Designing a helical minibinder against a mycobacterial DUF222 protein

The target, a DUF222 domain-containing protein from Mycobacterium, presented a mostly helical surface where small alanines and other hydrophobic residues lay among arginines and glutamates. A binder had to cover the nonpolar parts without stranding the charges beside them. Nothing was measured at the bench: every structure and every effect described here came from computation.

The target sequence, possibly one domain of the protein: MFGYRLSRCSESVEWAIDTEEAVAAEVAAALRVSQALAGSRLRYARALRERLPKVGEVFAAGDIDYRSFQTIVYRTELITDPEVLAAVDAELAIKVRRWPSLTQGRLAAQIDKIVVRADADAVRRRKEYQADRQVWIGPRDEGGTSEIHGTLFTTDAHALDKRLDGLAATVCAHDPRTRQQRRADALGH

The starting binder, 64 residues long: MKFTLEEIEDAYFLLAIIRAEELDYLDNSPNAKTKRAKRKKKEVIKFYKRGRKILLELIKEAKS

Structure prediction before any mutation:
């Protein structure tokens, strides 16, 4: 079984034993990551604290699965009015426990109904940004590197960011590459 | 080293995200229905429930 623990080294890492010491180590690792300024997981964690705290408590209790969590974040991301966002957060936190068997498409439709009632412009703004999505690759430089530029659907961008973090994650101090270099290497795989 | 309330709250939600990712991985693995996989899922739930309790205690302590 593959674990996504924050404090793993890449090779020969044994799955952590479920002990008080292992739990404390995982908590300590999460605290150190929260002091960092990087990582898609940290950005999602801050979004729950800052934007969706009531949904966040339902999620932390284990009552929202990972895929439903991603759908909620994606469908609420462009709400800019804090009163609208707070109203959507409160309504979703109440209702999401009633929807444990919805498909992700049906869940997205329910979220969009709540968002449209609260802020019809958020749905329109999402469509406008989606029309601007694109990817292109610049010419090769003398060092054998090229720039990559793009705008993607947020769910695709977050999935890519999570994959890059997962592939780049090591706990070994002796890897000579920086985190950003490891992410770049991971993108080519 | 001291942690701010915001850092502790960020860690609280970060741990919730990692829990959910591990459970999603287990639920979608080819061996998800075996007794061993179901036992492992219960161990993951128990592990992160204990981690959540620690972080809730730290949040309570950080609020004077």
């Amino acid at each position: 079984m593959f674990g996504y623990r924050l404090s793993r080294c890449s090779e020969s890492v044994e799955w952590a034993i479920d002990t008080e010491e292992a739990v404390a180590a995982e908590v300590a690792a999460a605290l150190r990551v929260s002091q960092a300024l990087a990582g898609s997981r940290l950005r999602y964690a801050r979004a729950l604290r800052e934007r969706l705290p009531k949904v966040g408590e339902v999620f932390a209790a284990g009552d929202i699965d990972y895929r439903s969590f991603q759908t909620i974040v994606y469908r609420t991301e462009l709400i800019t009015d804090p009163e609208v966002l707070a109203a959507v957060d409160a309504e979703l936190a109440i209702k999401v426990r009633r929807w444990p068997s919805l498909t992700q498409g049906r869940l997205a439709a329910q979220i969009d109904k709540i968002v449209v009632r609260a802020d019809a412009d958020a749905v329109r703004r999402r469509k406008e940004y989606q029309a601007d999505r694109q990817v292109w690759i610049g010419p090769r430089d003398e060092g054998g590197t090229s720039e990559i530029h793009g705008t993607l659907f947020t769910t695709d961008a977050h999935a890519l960011d999570k994959r890059l973090d997962g592939l780049a994650a090591t706990v070994c101090a002796h890897d000579p590459r920086t985190r950003q270099q490891r992410r770049a290497d991971a993108l080519g795989h | 080293m001291k942690f701010t309330l915001e850092e502790i709250e960020d860690a609280y939600f970060l741990l919730a995200i990692i829990r959910a990712e591990e459970l999603d991985y287990l639920d979608n693995s080819p061996n998800a229905k075996t007794k061993r996989a179901k036992r492992k899922k219960k161990e993951v739930i128990k592990f992160y429930k204990r981690g959540r309790k620690i972080l809730l205690e730290l949040i309570k302590e950080a609020k004077s």

The binder's first helix made most of the contacts. Its Phe13, Leu14 and Ile17 lay against the target stretch from Arg41 to Arg49, while its Asp10, Glu21 and Asp24 paired with target arginines. The second helix added contacts around target Val23 and Val27. Each candidate was compared with the parent sequence, meaning the best binder so far.

The first candidate changed Ala11 to Met, Ala16 to Val, Ala20 to Phe and Val44 to Ile, and predicted binding was greatly reduced. It could not be placed reliably on the target. The three alanines had sat against target Ala30, Leu31, Phe59, Ala60 and Tyr66, so larger side chains may have crowded the interface.

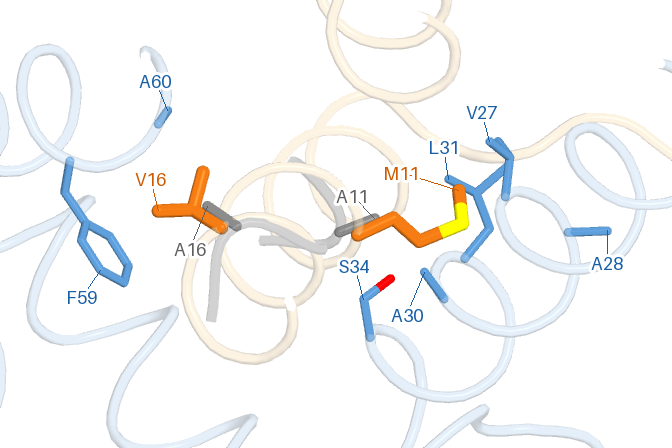
Ala11 to Met and Ala16 to Val on the parent's pose near target Leu31 and Phe59, with old side chains gray, new ones orange and target residues blue. Throughout, dashed lines are the polar contacts of just the one model drawn; the text goes by what most predictions agree on, which may be fewer bonds.

Leu15 to Met with Ala20 to Gly improved predicted binding. Met15 made no lasting contact, and Gly20 only grazed target Phe59 and Tyr66, where the alanine had packed. Binder Ile17 traded target Phe59 for Leu48, and binder Tyr48 lost its hydrogen bond to target Glu26. These contacts did not explain the gain. Both mutations entered the parent sequence.

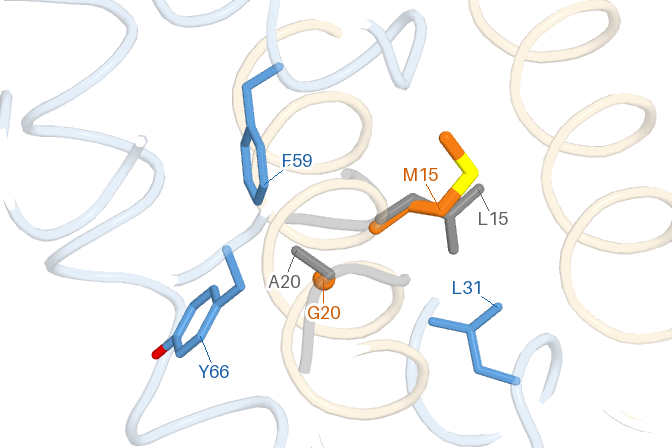
Leu15 to Met and Ala20 to Gly, with target Leu31, Phe59 and Tyr66.

Combining Glu7 to Leu, Ile18 to Pro, Asp24 to Glu and Arg52 to Lys gave a large predicted loss. No dependable binding mode emerged. Proline may have disrupted the first helix, and the salt bridges from Asp24 to target Arg67 and from Arg52 to target Glu57 were also at stake.

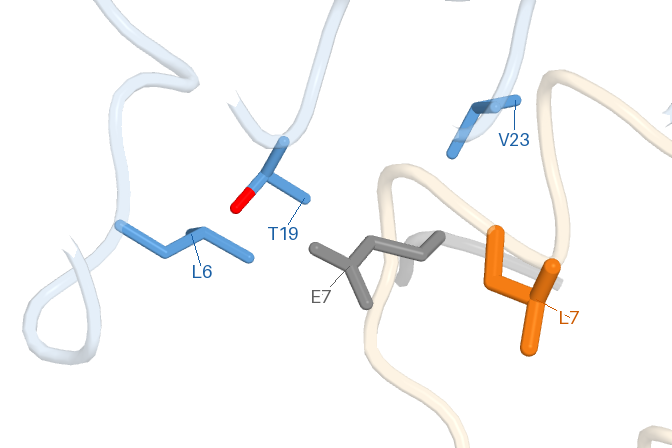
Glu7 to Leu on the parent's pose, near target Leu6, Thr19 and Val23.

Predicted binding fell steeply with Glu6 to Tyr, Asp10 to Asn, Leu14 to Ile and Ile17 to Lys. The complex became uncertain. Two acids that had paired with target Arg49 were gone, and a positive charge replaced a side chain packed on target Tyr44, Ala45 and Leu48. Either change could have been costly.

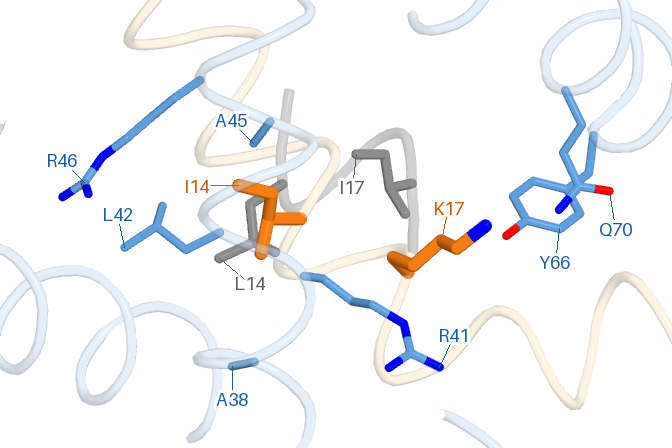
Ile17 to Lys and Leu14 to Ile on the parent's pose, near target Arg41, Leu42 and Ala45.

Glu9 to Asp and Ala11 to Glu together reduced predicted binding. Asp9 kept the contact with target Arg49, but the binder shifted, and Glu11 pressed on target Leu31 where the alanine had skimmed Val27. That nonpolar patch probably suited a carboxylate poorly.

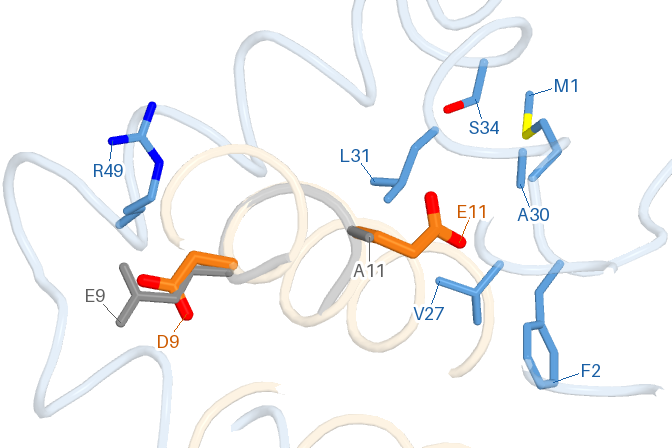
Ala11 to Glu and Glu9 to Asp, with target Val27, Leu31 and Arg49.

A large predicted loss followed Glu7 to Asp, Glu9 to Trp, Phe13 to Gln and Leu14 to Trp. The binder moved, and Trp14 reached target Ala30 and Leu42 as well as Arg41. Gln13, however, lost the phenyl ring's contacts with target Leu48 and Gly56, suggesting that new contacts elsewhere could not replace this central packing.

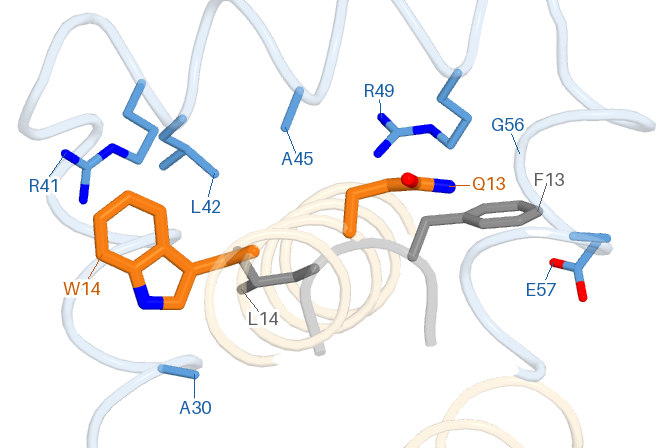
Leu14 to Trp and Phe13 to Gln, with target Arg41, Leu42, Ala45 and Arg49.

Another candidate carried Glu7 to Gln, Leu14 to Ile, Ala16 to Leu and Arg52 to Tyr, and its predicted binding was much reduced. Its placement was unresolved. Like valine earlier, leucine may have been too large where Ala16 met target Phe59 and Ala60, and tyrosine could not form Arg52's salt bridge.

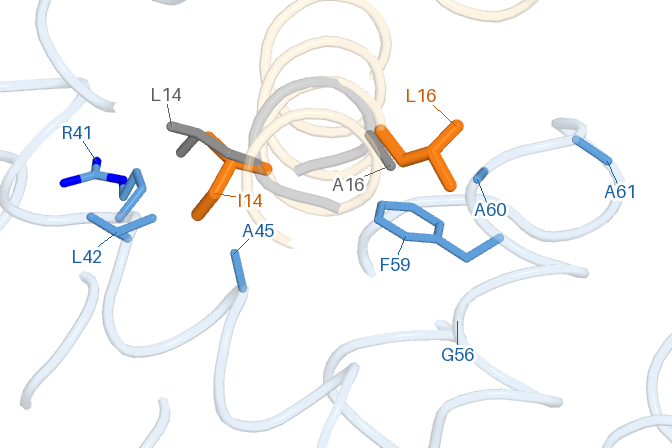
Leu14 to Ile and Ala16 to Leu on the parent's pose, near target Arg41, Phe59 and Ala60.

Glu9 to Tyr, Phe13 to Asn, Leu14 to Trp and Arg52 to Tyr produced a heavy predicted loss. There was no trustworthy complex to inspect. A small amide seemed a poor substitute for Phe13 against target Ala45 and Leu48, though the four effects could not be separated.

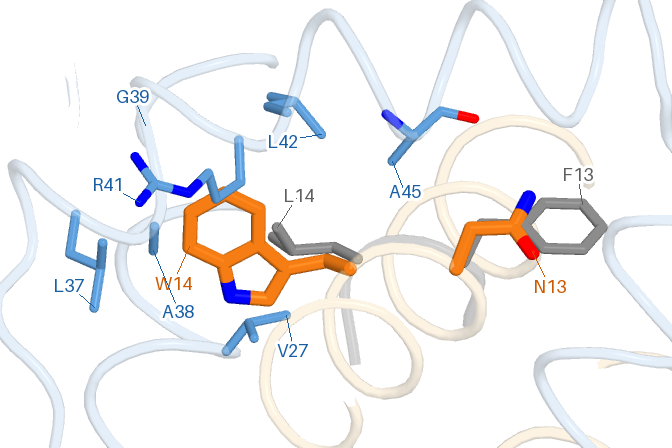
Leu14 to Trp and Phe13 to Asn on the parent's pose, near target Arg41, Leu42 and Ala45.

With Glu6 to Tyr, Asp10 to Glu, Leu14 to Trp and Ile17 to Val, predicted binding was sharply reduced. Tyr6 lost the salt bridge to target Arg49, although binder Glu9 picked one up. Glu10 paired only with target Arg46 and came close to the like charge of target Glu50. Val17 exchanged target Ala45 and Leu48 for Arg41 and Phe69, while Trp14 again spread onto Ala30 and Leu42. Charge repulsion and altered packing were both plausible causes.

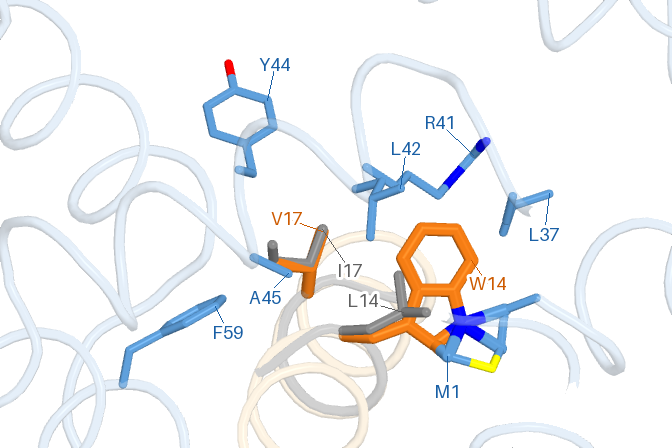
Ile17 to Val and Leu14 to Trp, with target Arg41, Leu42, Tyr44 and Ala45.

Ile18 to Thr and Tyr48 to Met brought a large predicted loss. Neither old residue had held a steady target contact, and the replacements made only glancing ones, Thr18 with target Glu26 and Arg41, and Met48 with target Ala60 and Gly62. The contacts left the loss unexplained.

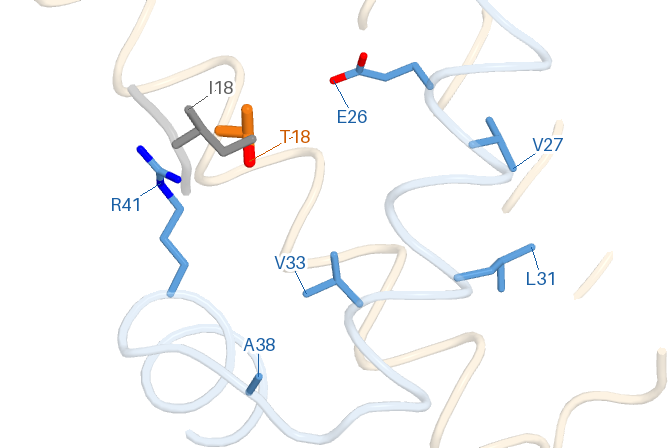
Ile18 to Thr, with target Glu26, Val27, Leu31 and Arg41.

Glu6 to Asp with Glu9 to Ser left predicted binding essentially unchanged. Although the binder shifted, both positions still met target Arg49, and Asp6 preserved the salt bridge. Shorter side chains were apparently tolerated here. The parent sequence stayed as it was.

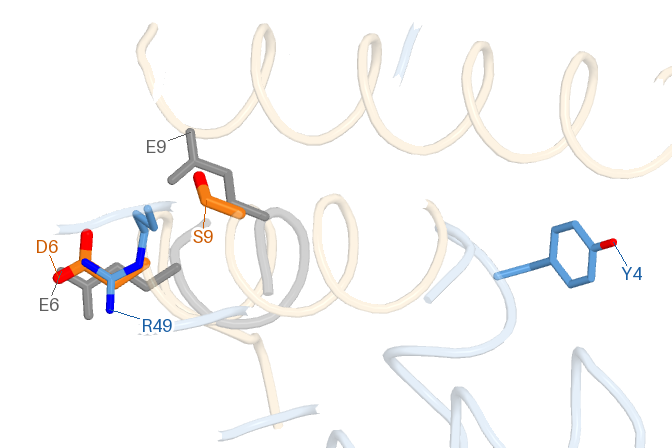
Glu6 to Asp and Glu9 to Ser, with target Tyr4 and Arg49.

Predicted binding dropped markedly after Ile18 to Leu, Glu21 to Asp, Asn28 to Asp and Arg52 to Glu. No reliable arrangement was found. Glu21 had bonded to target Arg41 and Tyr66, which aspartate may have been too short to reach, and Glu52 reversed a charge that had paired with target Glu57.

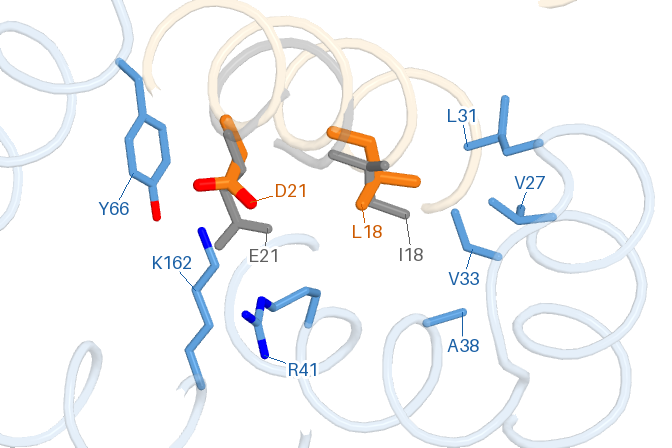
Glu21 to Asp and Ile18 to Leu on the parent's pose, near target Leu31, Arg41 and Tyr66.

The combination of Glu6 to Asp, Asp10 to Ser, Phe13 to His and Ile18 to Val greatly reduced predicted binding. In a shifted complex, Ser10 offered one hydrogen bond to target Arg49 in place of salt bridges to Arg46 and Arg49. His13 kept most of the phenylalanine's neighbors but lost target Gly56, and Val18 stayed out of steady contact. Since Asp6 had been tolerated before, suspicion fell on the other three.

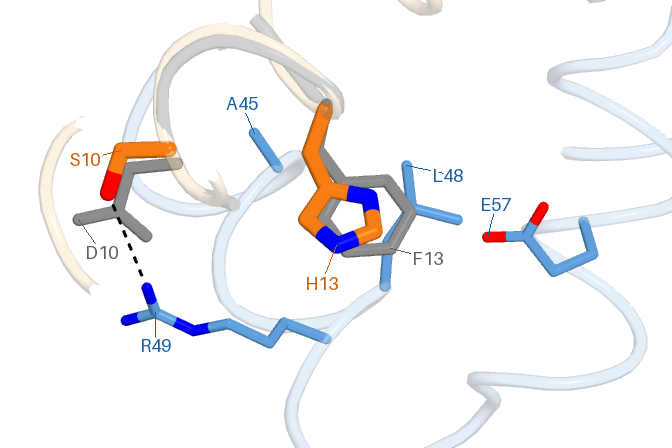
Phe13 to His and Asp10 to Ser, with target Ala45, Leu48 and Arg49.

Met15 to Arg and Glu21 to Gly gave a predicted loss. Arg15 packed on target Ala30 and made a new salt bridge to target Glu26, but Gly21 gave up the bonds to target Arg41 and Tyr66. The old interactions may have been worth more than the new.

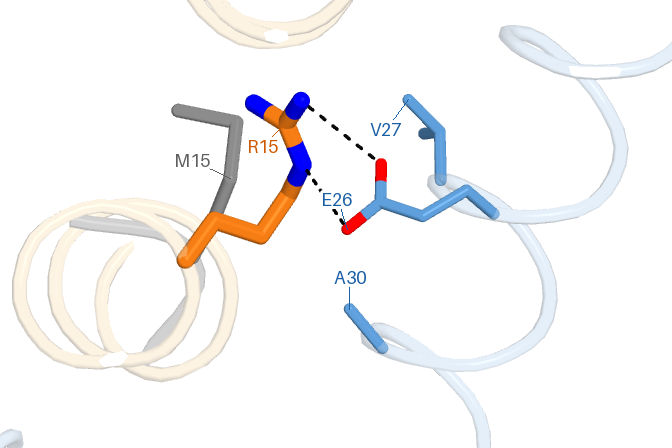
Met15 to Arg, with target Glu26, Val27 and Ala30.

Changing Ile8 to Leu and Met15 to Leu reduced predicted binding. The leucines brushed target Leu31 and Ala30, respectively, where the old residues had made no steady contact. Binder Ile17 also lost target Leu48, the contact it had gained with Met15 and Gly20, so a small change in seating may have mattered.

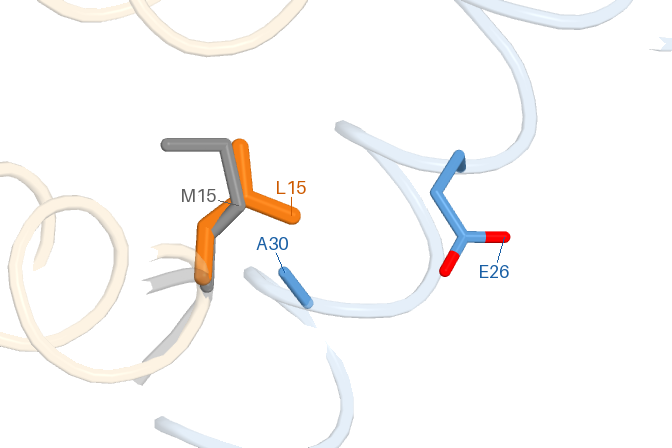
Met15 to Leu, with target Glu26 and Ala30.

Glu6 to Ala, Met15 to Ala, Phe47 to Asp and Gly51 to Leu improved predicted binding. The binder repositioned, and two idle positions on its second helix engaged: Asp47 formed a salt bridge with target Arg32, and Leu51 packed on target Phe2, Ala30 and Leu31. Ala6 exchanged its salt bridge to target Arg49 for a backbone hydrogen bond, and Ala15 lightly touched target Val27 and Leu31. Binder Phe3 gained target Phe2 and binder Ile18 gained target Ala38, while binder Arg52 lost target Glu57. The added packing and charge pairing were plausible sources of the gain, but no mutation was tested alone. All four passed into the parent sequence.

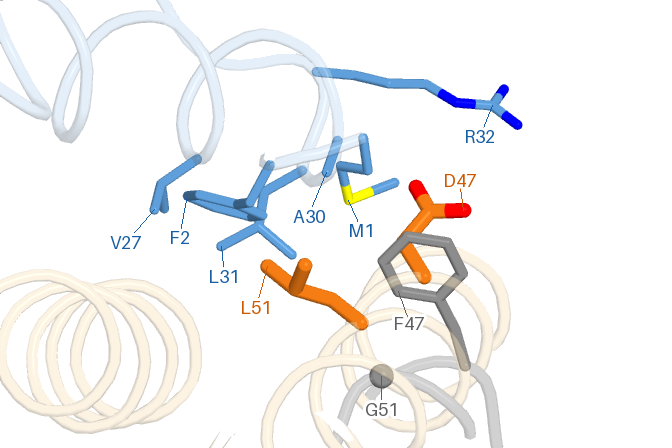
Phe47 to Asp and Gly51 to Leu, with target Phe2, Ala30, Leu31 and Arg32.

Against this parent, Phe3 to Leu with Asp24 to His caused a large predicted loss. Leu3 did not keep the ring's packing on target Phe2, Ala22, Val23 and Glu26. His24 left target Tyr66 and the salt bridge with Arg67 for target Gly62 to Asp65, and binder Tyr12 lost target Glu57 and Ala60. The interface seemed to have loosened at both ends.

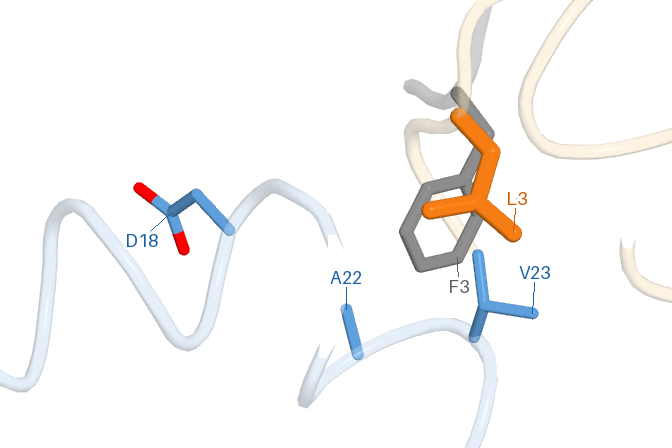
Phe3 to Leu, with target Asp18, Ala22 and Val23.

Predicted binding was about the same after Glu7 to Asp and Arg19 to Met. Asp7 still packed on target Val23 but lost the hydrogen bond to Thr19, and Met19 gave up the arginine's bond to the backbone of target Phe59. Those bonds appeared dispensable, or were offset by new packing elsewhere. Neither mutation was kept.

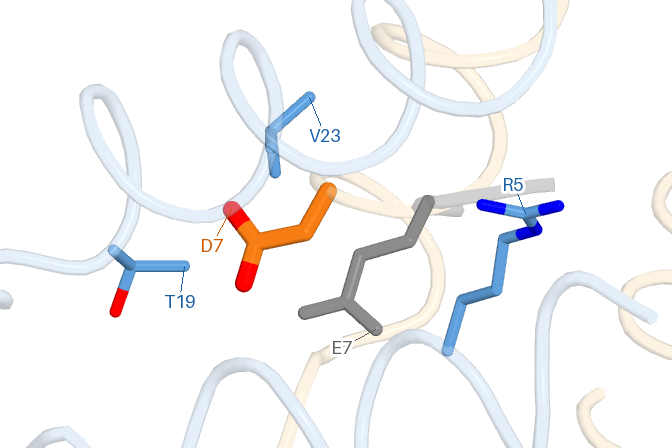
Glu7 to Asp, with target Arg5, Thr19 and Val23.

The best design overall therefore carried Glu6 to Ala, Leu15 to Ala, Ala20 to Gly, Phe47 to Asp and Gly51 to Leu. Its predicted binding was greatly improved over the start, and its interface was modelled with confidence.

The final sequence: MKFTLAEIEDAYFLAAIIRGEELDYLDNSPNAKTKRAKRKKKEVIKDYKRLRKILLELIKEAKS

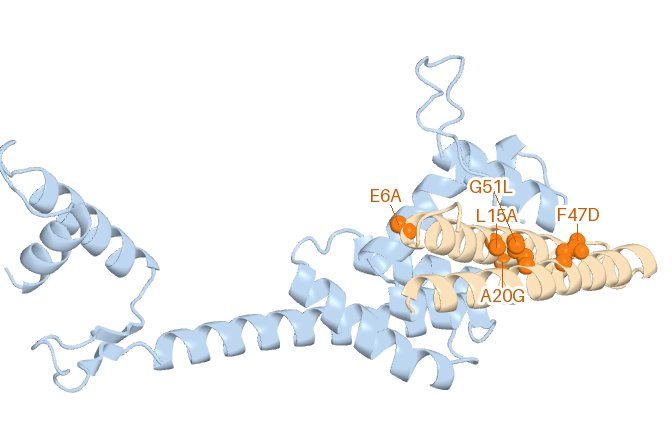
The final complex, with the target pale blue, the binder pale orange and side chains that differ from the start as orange spheres.

With the caution that mutations always came in groups, the predictions favored a hydrophobic center of binder Phe13, Leu14, Ile17 and Ile18, covering target Leu31, Ala38 and the helix from Arg41 to Arg49. Around it they favored acids of the right reach: binder Asp10, Glu21, Asp24 and Asp47, facing target Arg49, Arg41, Arg67 and Arg32. Binder Phe3 and Leu51 supplied further nonpolar packing around target Phe2, and the best design had small residues at binder positions 11, 15, 16 and 20. Binder positions 6, 7, 9 and 19 allowed some variation. The changes to avoid, on these predictions, were polar residues in the center, reshaping Leu14 or Ile18, bulk or charge at positions 11 and 16, and removing or resizing the acids at 10, 21 and 24.